# Tuning a minibinder for an arthropod T-box protein

A phenylalanine in a helix near the target's C-terminus stands out at this site, with five side chains of the starting binder gathered around it. The target is a T-box domain-containing protein from an arthropod, and the binder is a helical minibinder of 66 residues. All structures and binding effects here are computed by evaluating modelled interfaces; none is measured.

Target sequence: MLKPKCNCPELERVDCRLENKELWDRFHELGTEMIITKTGRRMFPTVRCSFSGVELDARYVALMDIVPVDVKRYRYAYHRSSWLVAGKADAPAPVRLYMHPDAPFTGEQLRKQVVSFEKTKLTNNEMDKSGHIVLNSMHKYQPRIHLVKLRPDYHYNGNTPVINNVEYQQFRTFVFPETQFIAVTAYQNQLITKLKIDSNPFAKGFRDSSRLTDLERYEM

Starting binder: MLKFMIKIMKKLKKKFGGKHKDKFDKLIKKLKKGDMRAVNKSTKFLNGLEDEVPDDKELQKILEML

That phenylalanine, F206, meets F4, K7, I8 and K11 from the binder's first helix and M65 from its fourth. Each variant is made from, and compared with, the best design so far, called the template.

## K44→V

Binder K44, in helix 3, rests against target A186. What does K44→V do?

Predicted affinity stays about level. Valine only grazes A186, and binder N40 and L63 each lose a contact, so these interactions appear dispensable here.

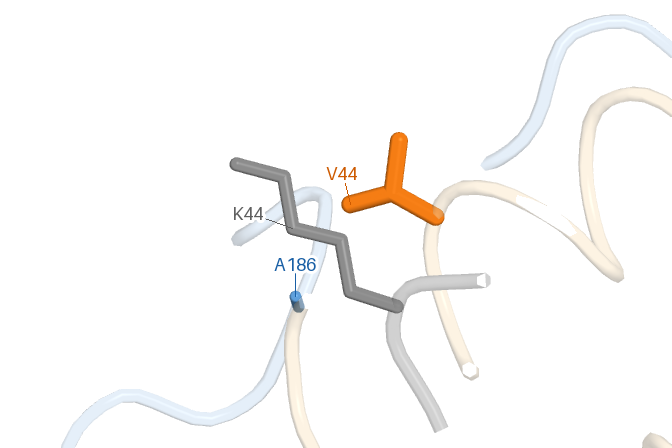
K44→V near target A186, with the old side chain gray, the new one orange and the target blue. Only one of the repeated predictions is pictured each time, with dashes for its possible hydrogen bonds; a bond that most other predictions lack is treated as absent in the text.

## K61→E

In helix 4, binder K61 leans on target F202. How does the charge reversal K61→E fare?

Computed binding hardly moves. Glutamate has no lasting partner on the target, suggesting that the lysine's contact contributes little.

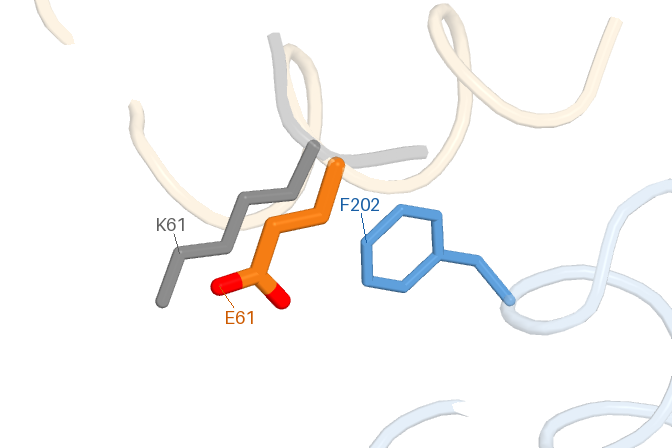
K61→E beside target F202.

## K32→E

Binder K32, in helix 2, has no regular contact with the target. Does K32→E matter?

It leaves predicted affinity essentially unchanged. Glutamate also stays off the interface, which probably explains why either charge serves.

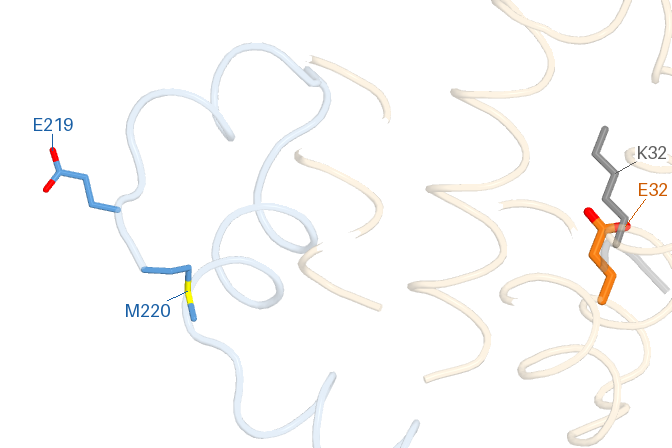
K32→E with target E219 and M220.

## K10→R

Binder K10, in helix 1, likewise lacks a consistent partner. What comes of K10→R?

There is no clear change in computed binding. Arginine offers more hydrogen-bond donors, but it does not settle against the target either.

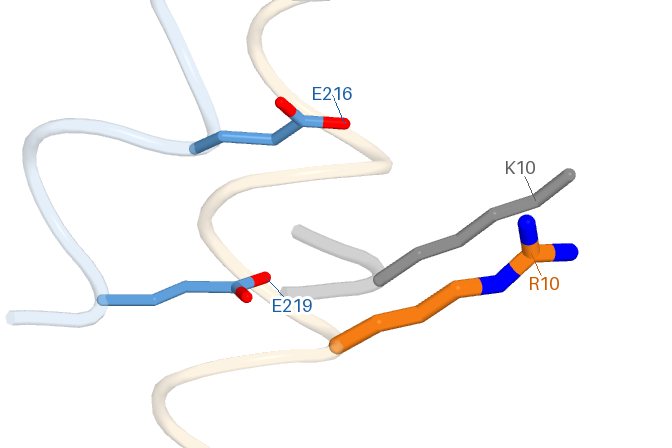
K10→R with target E216 and E219.

## K10→E

What if K10→E makes that unengaged lysine acidic?

Predicted affinity holds steady. Glutamate forms no persistent contact, so charge seems unimportant at this position.

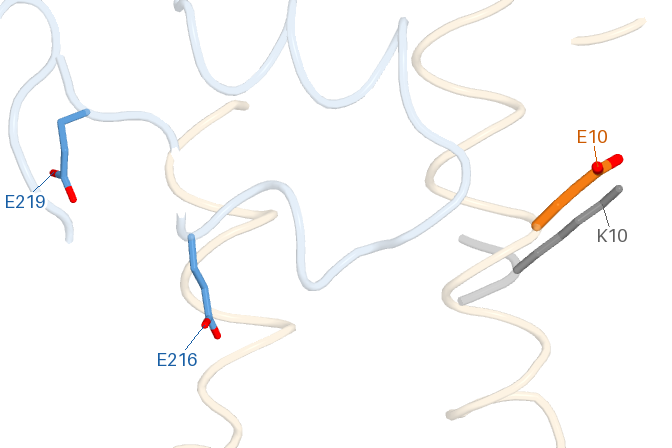
K10→E with target E216 and E219.

## K10→H

And K10→H, which trades the same free lysine for a ring?

This variant roughly matches the template in computed binding. Histidine brushes target L215, apparently too lightly to count.

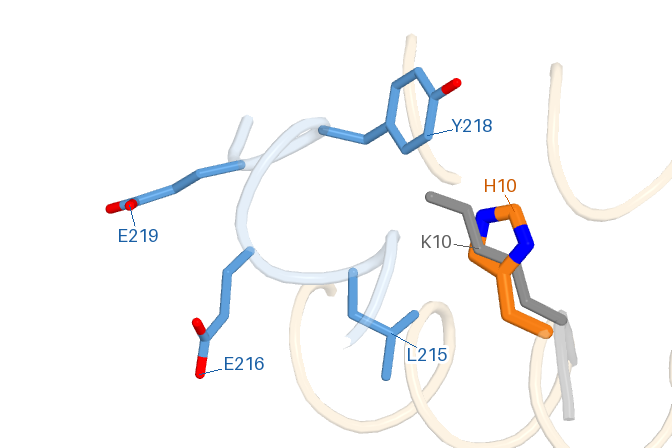
K10→H with target L215, E216, Y218 and E219.

## L66→S

The binder's terminal L66 lies against target I197, and its backbone hydrogen-bonds to target K196. What follows from L66→S?

Predicted affinity is much the same. Serine keeps the backbone bond, which needs no particular side chain. The packing on I197 goes, as do some contacts of binder M1 and N40, at no evident cost.

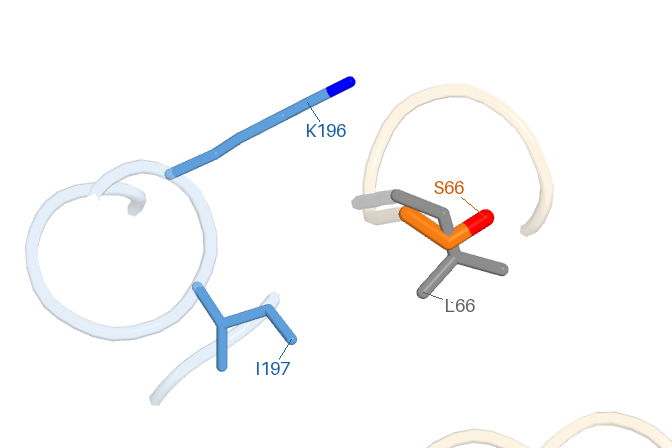
L66→S beside target K196 and I197.

## M36→S

Binder M36, in helix 3, just reaches target Q190. What happens with the shorter side chain of M36→S?

Computed binding stays about where it is. Serine also skims Q190, and binder N47 picks up target T37. Methionine's bulk seems unnecessary, and the starting design remains the template.

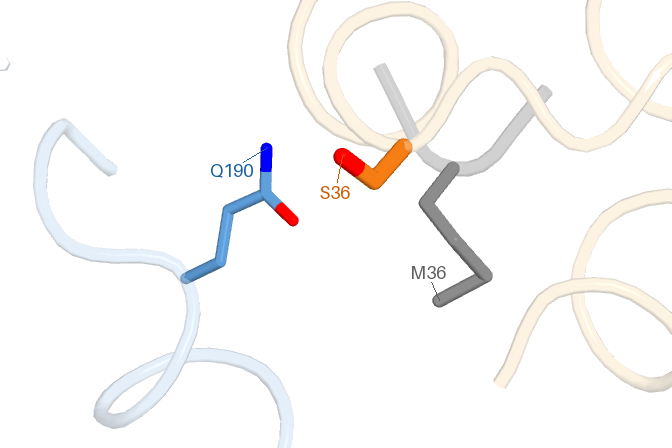
M36→S near target Q190.

## D51→E

Binder D51, in helix 3, lightly touches the target loop of T37, K38 and T39. What does lengthening it through D51→E do?

Predicted affinity rises, and this variant becomes the template. E51 packs against K38 and neighbouring E50 against T39, although binder M1, N40 and K44 each shed a contact. The extra methylene probably helps the acidic side chain reach this positively charged loop, though no salt bridge to K38 appears.

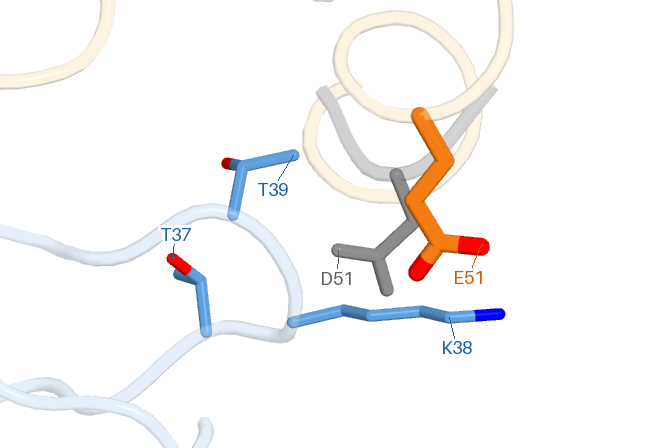
D51→E beside target T37, K38 and T39.

## E51→H

With binder E51 now lying along target K38, how does E51→H compare?

Computed binding goes down. Histidine still meets K38, but binder E50 no longer packs against target T39, while binder M1 regains target K194. Taken with the aspartate result, this suggests that both length and negative charge matter at position 51.

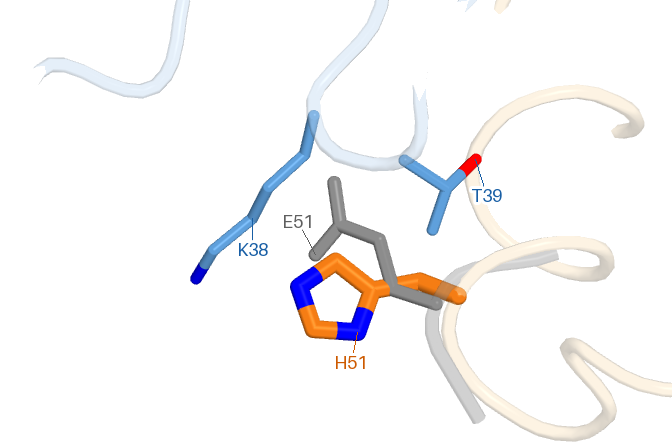
E51→H beside target K38 and T39.

## L66→E

In this template, binder L66 holds target K196 through its backbone. What is the effect of L66→E?

Predicted affinity shows little change. The backbone bond moves to target Y187, binder E64 loses its bond to K196, and binder E50 loses its packing on target T39. The terminus seems able to accommodate quite different side chains.

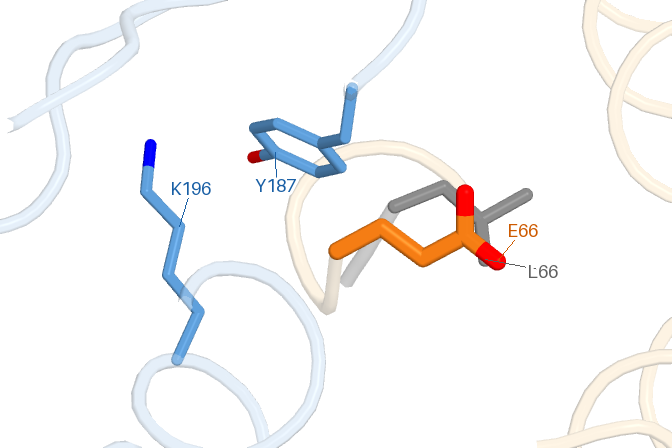
L66→E with target Y187 and K196.

## E50→L

Binder E50, in helix 3, forms a salt bridge with target R41 and both packs against and hydrogen-bonds to target T39. How does the nonpolar replacement E50→L perform?

Predicted affinity decreases. Leucine scarcely reaches R41, and the binder shifts, gaining a few contacts elsewhere but losing the salt bridge from its E64 to target R42. The likely cause is that leucine supplies neither the charge nor the hydrogen bonding that suit this loop.

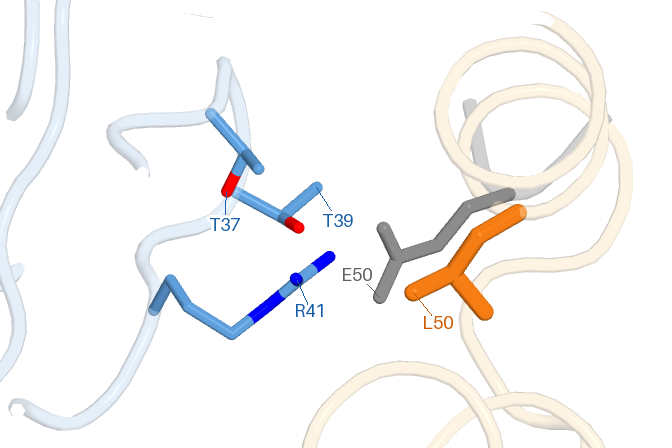
E50→L with target T37, T39 and R41.

## E50→S

What if E50→S puts a small polar residue in place of the glutamate linking target T39 and R41?

Computed binding goes down here too. Serine keeps no hold on the target, and the binder moves, with new contacts from its M1, M36 and N40. Polarity alone appears insufficient without glutamate's reach and charge, and E50 stays.

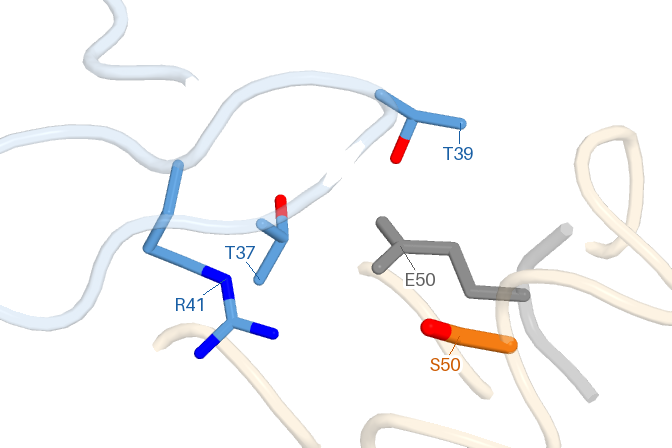
E50→S with target T37, T39 and R41.

## E64→K

Binder E64, in helix 4, lies against target R42 in a salt bridge, and its backbone bonds to target K196. What does the reversal E64→K bring?

Predicted affinity increases, so K64 joins E51 in the template. Lysine sits near the like-charged R42, and its backbone bonds to target N200. The binder repositions: its M1, M36 and N40 gain contacts with target K194, Q190 and Y187, respectively, while its K11, E50 and L63 each lose one. The local charges do not explain the gain, which may come from the new overall seating.

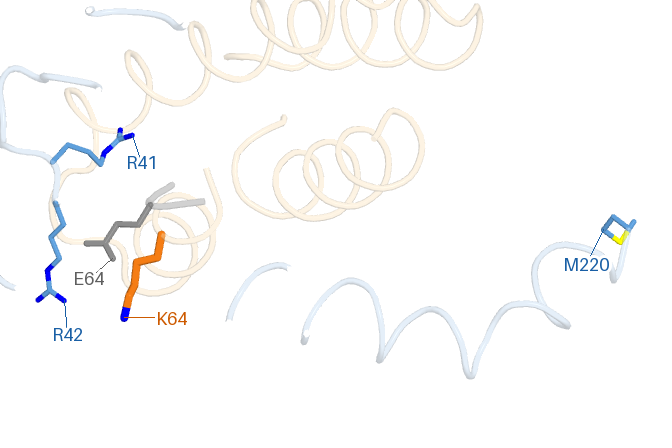
E64→K with target R41, R42 and M220.

## N40→S

Binder N40, in helix 3, nestles against target Y187 and Q190, hydrogen-bonding to the Y187 backbone and to target T193. Where does N40→S lead?

Predicted affinity falls. Serine retains the Y187 bond but loses the packing and the T193 bond, though binder K11 returns to target F206. Serine is probably too short to span the partners that asparagine's amide connects.

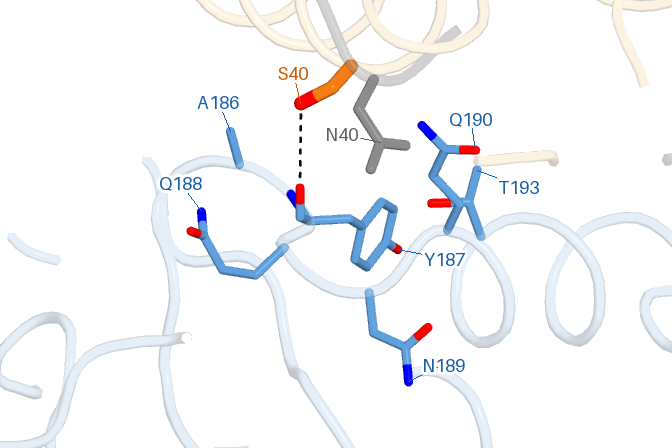
N40→S amid target residues including Y187, Q190 and T193.

## T43→I

One helical turn along, binder T43 makes only glancing contact with target Y187 and T193. What results from T43→I?

Computed binding goes up, and the replacement is kept. Isoleucine packs against Y187. It is branched like threonine but larger and nonpolar, which plausibly suits the tyrosine's aromatic ring.

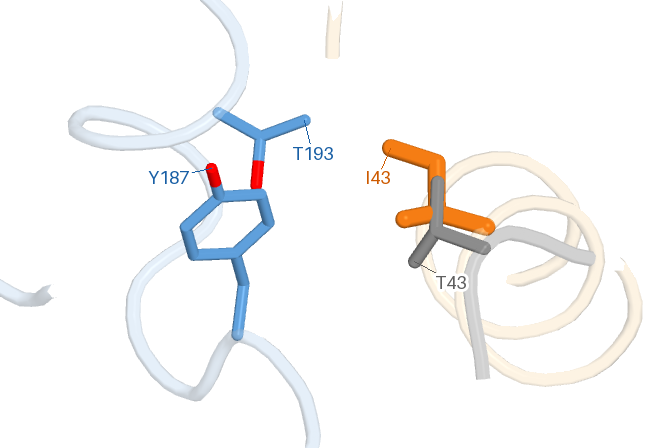
T43→I beside target Y187 and T193.

## What does this target want from a binder?

The best design carries D51→E + E64→K + T43→I, and its predicted affinity rises far above that of the start, with a confidently modelled interface.

Final binder: MLKFMIKIMKKLKKKFGGKHKDKFDKLIKKLKKGDMRAVNKSIKFLNGLEEEVPDDKELQKILKML

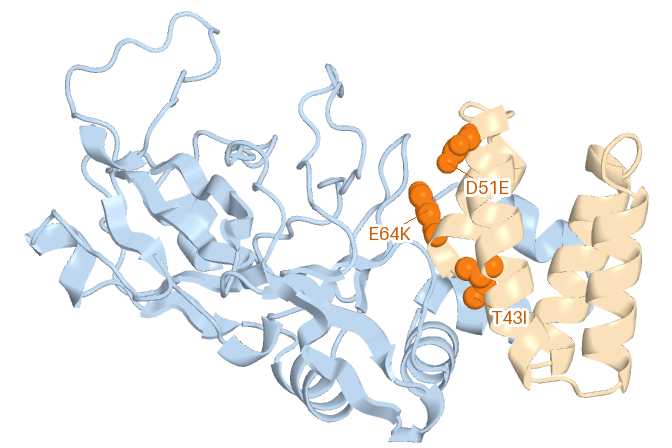
The whole final complex, with the target pale blue, the binder pale orange and the side chains from D51→E + E64→K + T43→I as orange spheres.

The predictions favor a binder that covers the target's hydrophobic patch and engages its loops through helix 3. Binder M1, F4, K7, I8 and M65 cover the surface around target I197, F202, A203 and F206. No variant alters them, so the case for nonpolar packing there rests on modelled contacts alone.

Along helix 3, the predictions favor asparagine at 40 to link target Y187 and T193, isoleucine at 43 against Y187, and glutamates at 50 and 51 facing target K38, T39 and R41. They disfavor serine at 40, leucine or serine at 50, and histidine or aspartate at 51. Lysine is preferred to glutamate at binder position 64 despite nearby target R42, a reminder to weigh any one salt bridge against the whole pose. Binder positions 10, 32, 36, 44, 61 and 66 tolerate the replacements tried with little change in predicted affinity.